# Side-chain preferences of a minibinder against a baseplate hub subunit

An exposed phenylalanine projects from a helix of the target, a baseplate hub subunit, amid aromatic and acidic neighbours. An 83-residue minibinder faces this site with its first and third helices.

Target sequence: MNIKFGQTIPKGYVIEIETWENDGDNYKTQTIFGVEEQEIQQYKYILELFQGSHCNYPDKCGNSEWDVVKDLVIAHIESGVKSGQLTSEFINKTLCIENLENLVEGDNDQEFELLYSLQELLGEPVEYDSDFMRVVSWVKLYIIEEEIQIPNVKALDML

Starting binder sequence: GLSKKENYLIKYILWLIKKILRILKKYFPDDPELIKEVLKKLEENEKELVKIIENPGDDAEEKLIEIIKRLVKIIKKLKRLAQ

Predicted complex (target, then binder):
């Protein structure tokens, strides 16, 4: 869980996401604070698309270039909205999708907003091209029952 | 000519430049020195992009990816400064 001096950690849910690329290399952890209860299943719906065990999910979007998997990702999001598993509010906030119809029809700006938003969620690739989709290893859910203030500190020079 | 992948990367570069300009306008409207510094970096990358488009070599894809990496670093720096 990524915490900084002076940070105010809000009451609410926290989602922690571990990702990797290649053969389980270059592990990264992303932390999302202030998650509301109704958002938990929506995060799960998106992240499951990138979940994989070690190179064995050809019908999944992790460990792949965006251009190869973008149509599958967009179709998954469209299905989620049509079924009520995703709200327009959530996909706007989290994935920067302002107009789902334009995205489905292939609007480049909406596709790039989605690519960038997914890489903020999954982590940027280390060894691969800048459009590579990392694989979700696990997702952990925490609840913070009361706001936490991390104290500030005075930095001192050492080197 | 440029490949299909290379044309896609060019489109992404142009979008990244637009994103940087939006970040400057939203979070740094009153910081002319930062804006000037970032605009100079954008101009340098745009000049490099034009050179690649006008005379693509066998390494065009690698050069486009390097531009993307630099633009993403600018975005990360700006987001840290905005916090």
């Amino acid at each position: 869980m990524n915490i900084k001096f002076g940070q105010t950690i809000p009451k609410g849910y926290v989602i922690e996401i571990e990702t990797w690329e290649n053969d389980g290399d270059n592990y990264k952890t992303q932390t999302i604070f202030g998650v509301e209860e109704q958002e938990i299943q929506q995060y799960k719906y998106i992240l499951e698309l990138f979940q994989g065990s070690h190179c064995n999910y050809p019908d999944k979007c992790g460990n792949s270039e965006w251009d190869v998997v973008k149509d599958l990702v967009i179709a998954h999001i469209e299905s989620g909205v049509k079924s009520g598993q995703l709200t327009s509010e959530f996909i706007n906030k989290t994935l920067c999708i302002e107009n789902l119809e334009n995205l489905v029809e292939g609007d480049n700006d909406q596709e790039f907003e989605l690519l960038y938003s997914l890489q903020e969620l999954l982590g940027e690739p280390v060894e691969y091209d800048s459009d590579f989709m990392r694989v979700v290893s696990w997702v952990k859910l925490y609840i913070i029952e009361e706001e936490i203030q991390i104290p500030n500190v005075k930095a001192l020079d050492m080197l | 000519g440029l490949s299909k992948k290379e044309n896609y990367l060019i489109k992404y570069i142009l979008w990244l430049i637009k994103k940087i300009l939006r970040i400057l306008k939203k979070y740094f409207p009153d910081d002319p020195e930062l804006i000037k510094e970032v605009l100079k970096k954008l101009e340098e990358n745009e000049k490099e992009l034009v050179k690649i488009i006008e005379n693509p070599g066998d390494d065009a894809e690698e050069k486009l990816i390097e531009i993307i990496k630099r633009l993403v670093k600018i975005i990360k720096k700006l987001k840290r400064l905005a916090q």

Each round changes the parent sequence, the best design so far, and is judged against it. All structures and binding outcomes are computational estimates, untested by experiment.

## Round 1: K11V + Y12L

In binder helix 1, Lys11 and Tyr12 both rest on the target's Phe112, and Tyr12 also meets Leu115. Predicted binding is far weaker after the change, and the parent stays. No reliable pose emerges; the smaller side chains may cover this hydrophobic patch poorly.

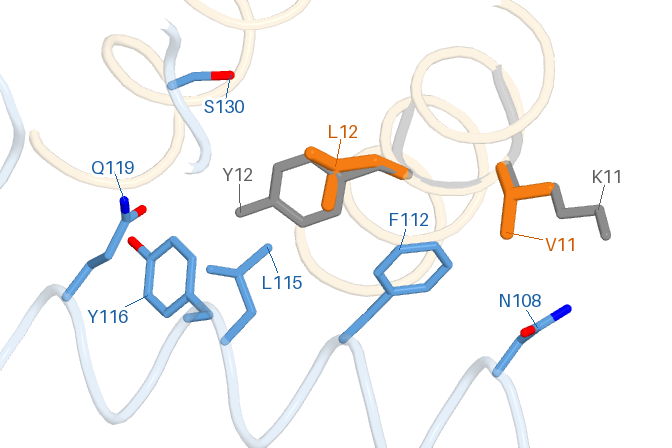
K11V + Y12L overlaid on the parent pose near target Phe112 and Leu115, with old side chains gray, new ones orange and target residues blue. Only one of the repeated predictions is pictured each time, with dashes for its possible hydrogen bonds; the description keeps to bonds found in a majority of the models.

## Round 2: K11R + W15A

Binder Lys11 touches target Phe112, while Trp15, one turn along, spans Asp109, Phe112, Glu113 and Tyr116. This pair is expected to hurt greatly and is dropped. The binder's placement becomes uncertain, plausibly because alanine cannot replace the broad indole surface.

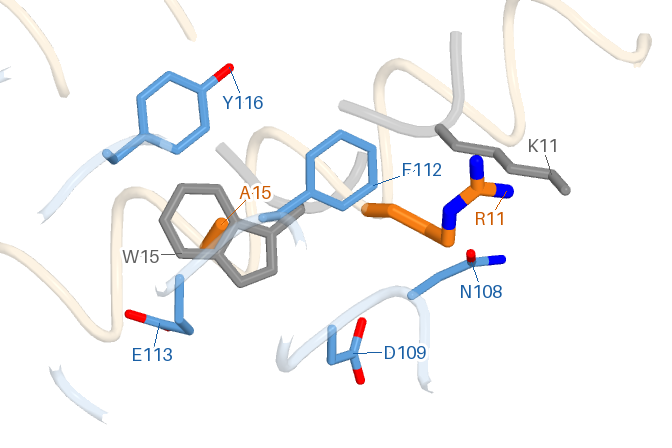
K11R + W15A beside target Asp109, Phe112, Glu113 and Tyr116.

## Round 3: V72D + K76R

In binder helix 3, Val72 grazes target Glu124, and Lys76 forms a salt bridge with it. Predicted affinity is higher, and both changes are carried forward. Asp72 hydrogen-bonds to target Tyr116, while Arg76 only brushes Tyr116 and Glu124. A carboxylate suits a tyrosine hydroxyl, so the new bond may outweigh the lost bridge.

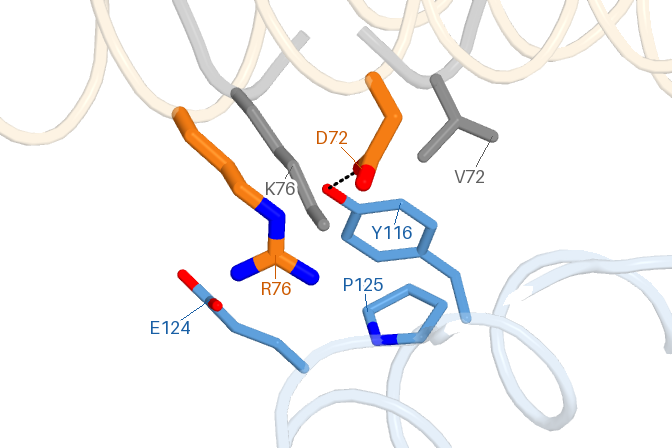
V72D + K76R beside target Tyr116 and Glu124.

## Round 4: W15K + I75W

Binder Trp15 covers the target helix around Phe112, and Ile75, in helix 3, leans on target Tyr116. Predicted affinity falls sharply, so neither change is kept. No dependable pose is found. Lysine may be a poor substitute for a flat ring, or the new tryptophan may crowd Tyr116.

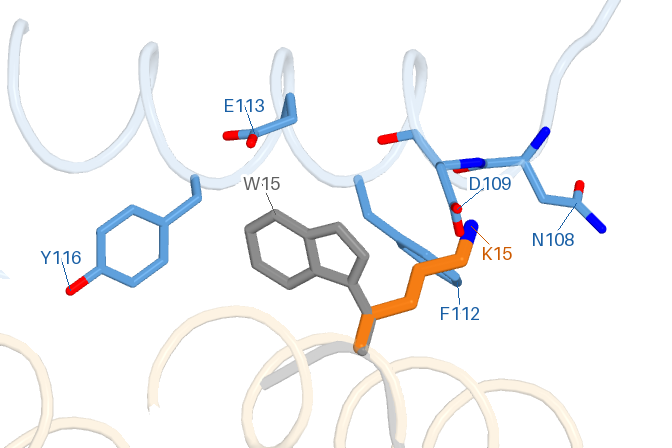
W15K overlaid on the parent pose near target Phe112, Glu113 and Tyr116.

## Round 5: L9Y + R76N

Leu9 in binder helix 1 has no consistent target contact, and Arg76 only skims target Tyr116 and Glu124. The variant is set aside with far weaker predicted binding. Its pose is unresolved, and the parent's sparse contacts here do not explain the loss.

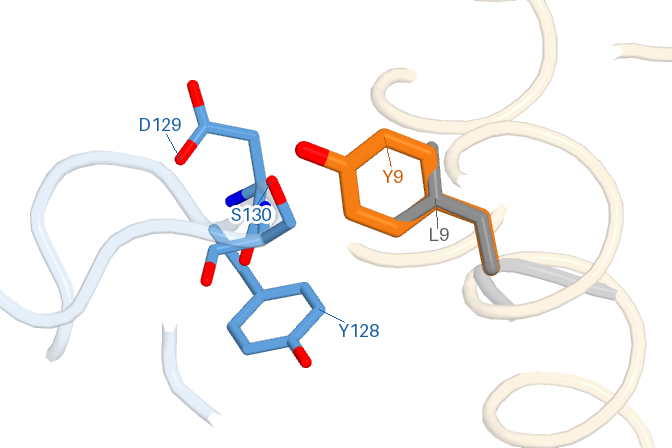
L9Y overlaid on the parent pose near target Tyr128, Asp129 and Ser130.

## Round 6: Y8D + L9M

Binder Tyr8 hydrogen-bonds to target Trp66 and lies against both Trp66 and Phe112; neighbouring Leu9 lacks a regular partner. The change is expected to hurt badly, and the parent stands. The complex cannot be modelled with confidence, perhaps because burying aspartate among aromatic rings is costly.

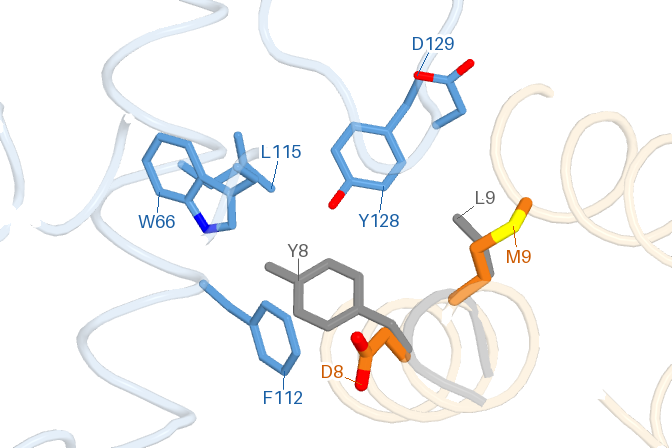
Y8D + L9M overlaid on the parent pose near target Trp66 and Phe112.

## Round 7: R22N + R76S

Arg22 in binder helix 1 forms a salt bridge with target Glu113, while Arg76 lightly touches Tyr116 and Glu124. Predicted binding is about the same, and the parent is retained. Neither replacement keeps a lasting target contact, suggesting that these arginines contribute little.

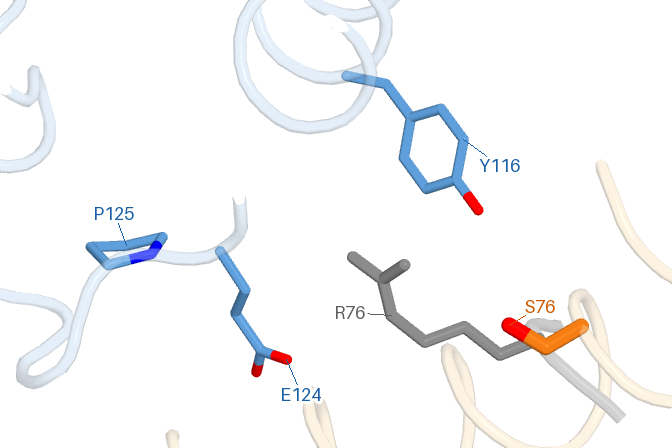
R76S beside target Tyr116 and Glu124.

## Round 8: Y8L + W15F

Binder Tyr8 and Trp15 flank target Phe112, the former also engaging Trp66 and the latter Asp109, Glu113 and Tyr116. Predicted binding is stronger, and this variant becomes the parent sequence. Leu8 trades Trp66 for target Phe132 while keeping Phe112, and Phe15 retains Phe112 and Glu113. Binder Asp72 also settles against Tyr116. Smaller nonpolar side chains may seat the binder better, though neither change is tested alone.

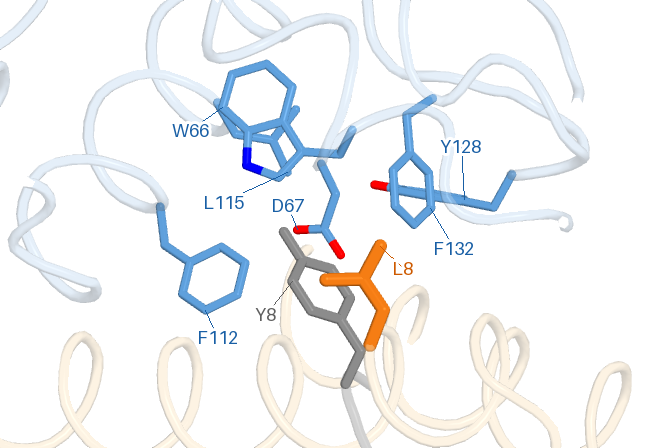
Y8L among target Trp66, Phe112 and Phe132.

## Round 9: K11R + K69L

Binder Lys11 lies along target Phe112, and Lys69, in helix 3, along Tyr128. Predicted affinity is lower, so both lysines stay. Arg11 still reaches Phe112, but Leu69 loses Tyr128. Lysine's longer chain may reach that ring more easily, although a cost from arginine cannot be excluded.

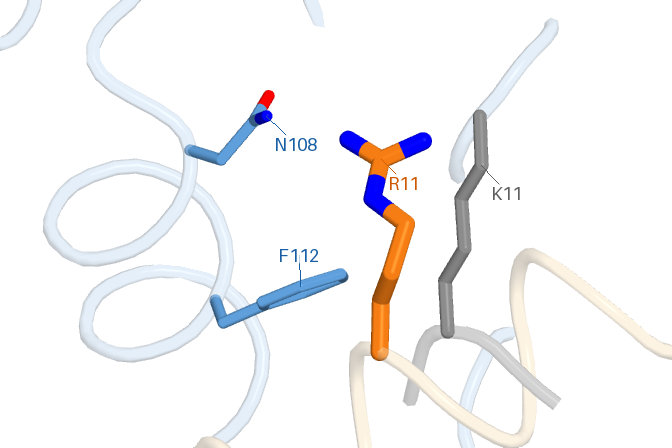
K11R beside target Asn108 and Phe112.

## Round 10: K4N + K5Y + L8F

Early in binder helix 1, Lys4 has no stable partner, Lys5 hydrogen-bonds to the backbone of target Asp129, and Leu8 meets Phe112 and Phe132. The combination is expected to help, and all three changes are adopted.

Asn4 hydrogen-bonds to target Asn63. Tyr5 rests against Ser64, Asp129 and Ser130, hydrogen-bonding to the backbone of the last two. Phe8 adds Ser64 and Trp66 to leucine's contacts, and binder Tyr12 gains Phe132. Together, the rings probably fill the space beside the target's loops while the polar groups secure its edge.

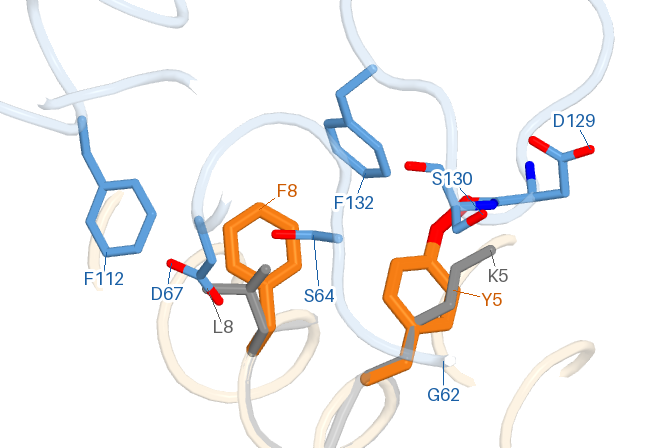
K5Y + L8F among target Ser64, Phe112, Asp129, Ser130 and Phe132.

## Round 11: N4D + I65T

Binder Asn4 bonds to target Asn63, and Ile65, in helix 3, sits against Tyr128. With weaker predicted binding, this pair is not kept. Thr65 preserves its contact, but Asp4 loses the hydrogen bond and binder Phe8 leaves Ser64. Aspartate lacks the amide's donor group and may be unwelcome near this acidic surface.

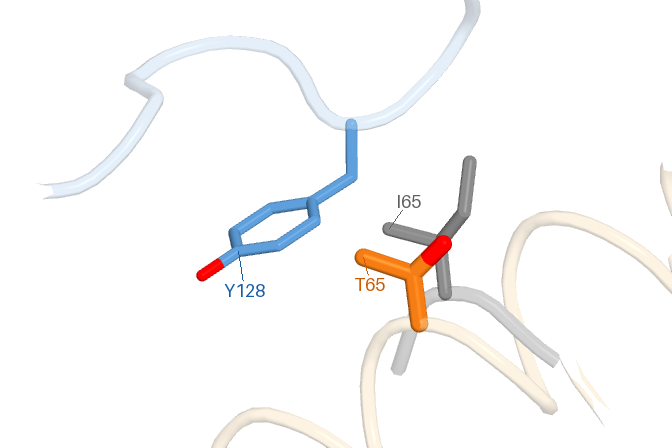
I65T beside target Tyr128.

## Round 12: L9D + E61D

Binder Leu9 now contacts target Phe132, while Glu61, in helix 3, just reaches Asp129. Predicted affinity is far lower, leaving the parent in place. Neither aspartate holds a target contact. Binder Phe8 gains Asp131, but Asn4 loses its bond to Asn63, and Tyr5 no longer nestles against Ser64 and Asp129. A charge at hydrophobic position 9 may unsettle this end of helix 1.

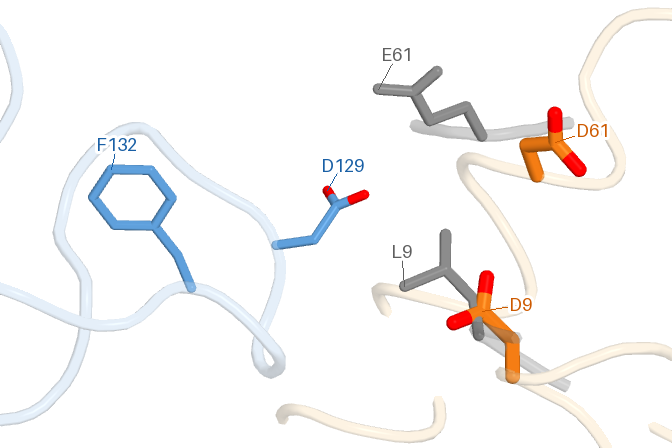
L9D + E61D beside target Asp129 and Phe132.

## Round 13: Y5K + K19F

Binder Tyr5 fits against the target's loops; further along helix 1, Lys19 pairs with target Glu113 and lies on Tyr116. The change is expected to hurt severely and is discarded. Lys5 bonds to the backbone of Tyr128 and Asp129 but lacks the ring's packing, and Phe19 keeps only Tyr116. Binder Asn4 and Phe8 also lose Asn63 and Ser64, respectively. Looser loop contacts and the missing salt bridge could both contribute.

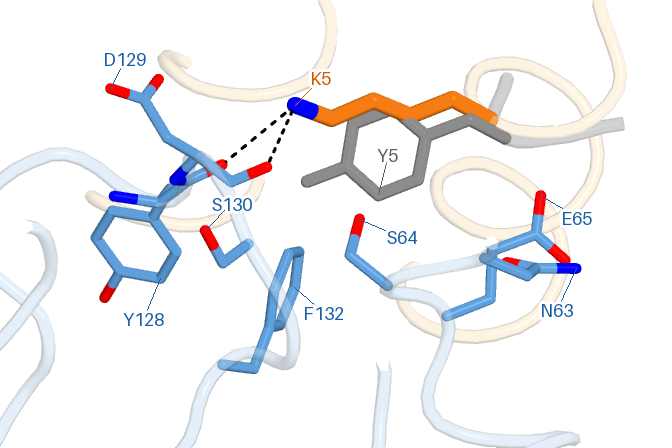
Y5K beside target Ser64, Tyr128, Asp129 and Ser130.

## Round 14: F15A + D30N + I65Q

Binder Phe15 contacts target Phe112 and Glu113, Ile65 contacts Tyr128, and Asp30 occupies a binder loop with no persistent target partner. Predicted binding is much weaker, and the parent remains. No convincing pose results. As in rounds 2 and 4, losing the ring at position 15 is a likely cause.

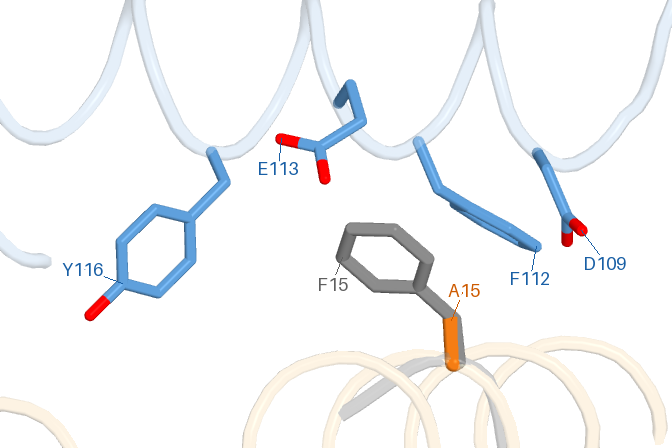
F15A overlaid on the parent pose near target Phe112 and Glu113.

## Round 15: K18G + K79E

Lys18 in binder helix 1 and Lys79 in helix 3 form salt bridges with target Asp109 and Glu120, respectively. Predicted affinity drops steeply, so both are retained. The variant has no trustworthy pose. Glutamate may repel Glu120, while glycine removes a positive charge and may loosen the helix.

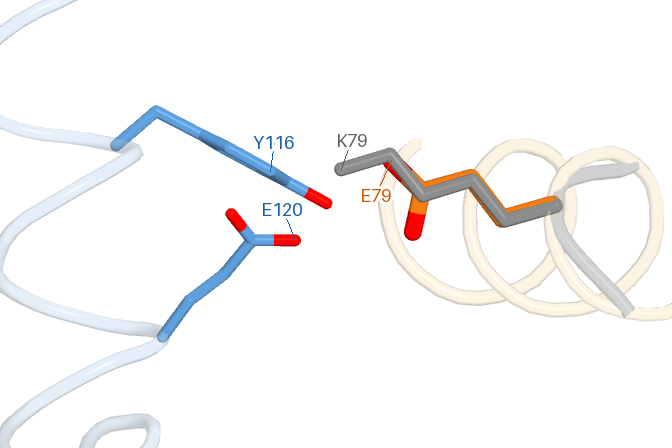
K79E overlaid on the parent pose near target Tyr116 and Glu120.

## Round 16: K11M + L16A

In binder helix 1, Lys11 rests on target Phe112 and Leu16 on Tyr116. Far weaker binding is predicted, and the parent is unchanged. The binding geometry is uncertain, but alanine may leave a gap beside Tyr116, and methionine gives up a charge suited to the acidic surroundings.

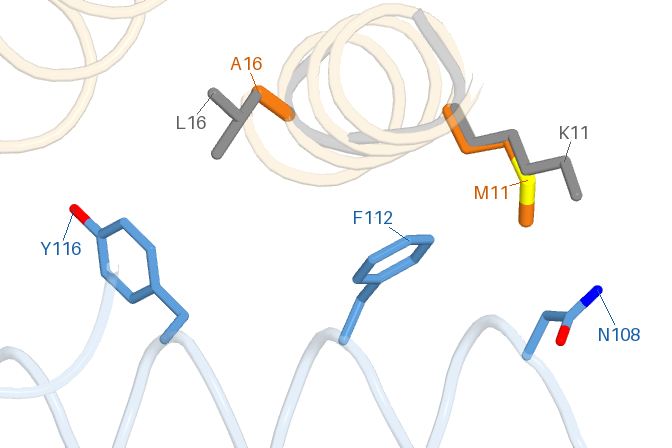
K11M + L16A overlaid on the parent pose near target Phe112 and Tyr116.

## What the predictions favor

The best design is that of round 10, with far stronger predicted binding than the start and a confidently modelled interface. It carries K4N + K5Y + Y8F + W15F + V72D + K76R.

Final binder sequence: GLSNYENFLIKYILFLIKKILRILKKYFPDDPELIKEVLKKLEENEKELVKIIENPGDDAEEKLIEIIKRLDKIIRKLKRLAQ

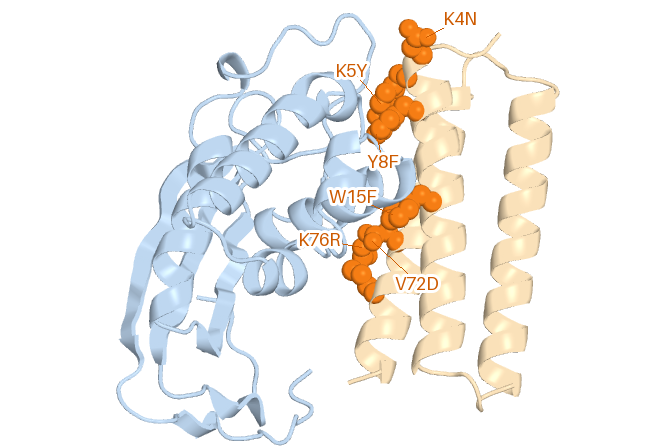
The final complex, with the target pale blue, the binder pale orange and side chains that differ from the start as orange spheres.

Because every variant combines changes, preferences at single positions are inferences. The predictions favor an aromatic face on helix 1, with binder Phe8, Tyr12 and Phe15 joining Lys11 around target Phe112, and Leu9 against Phe132. At the target's loops, they favor an amide at binder position 4 and a hydrogen-bonding ring at position 5. Target Tyr116 is best served by hydrophobic Leu16 and Ile75 with an acceptor at position 72, and target Tyr128 by the aliphatic chains of Ile65, Ile68 and Lys69.

Binder lysines at 18, 19 and 79 complement the target's acidic residues, whereas positions 22 and 76 appear tolerant. The predictions disfavor removing the ring at 5, 12 or 15, trimming Leu16, and placing negative charge at 4, 8, 9 or 79.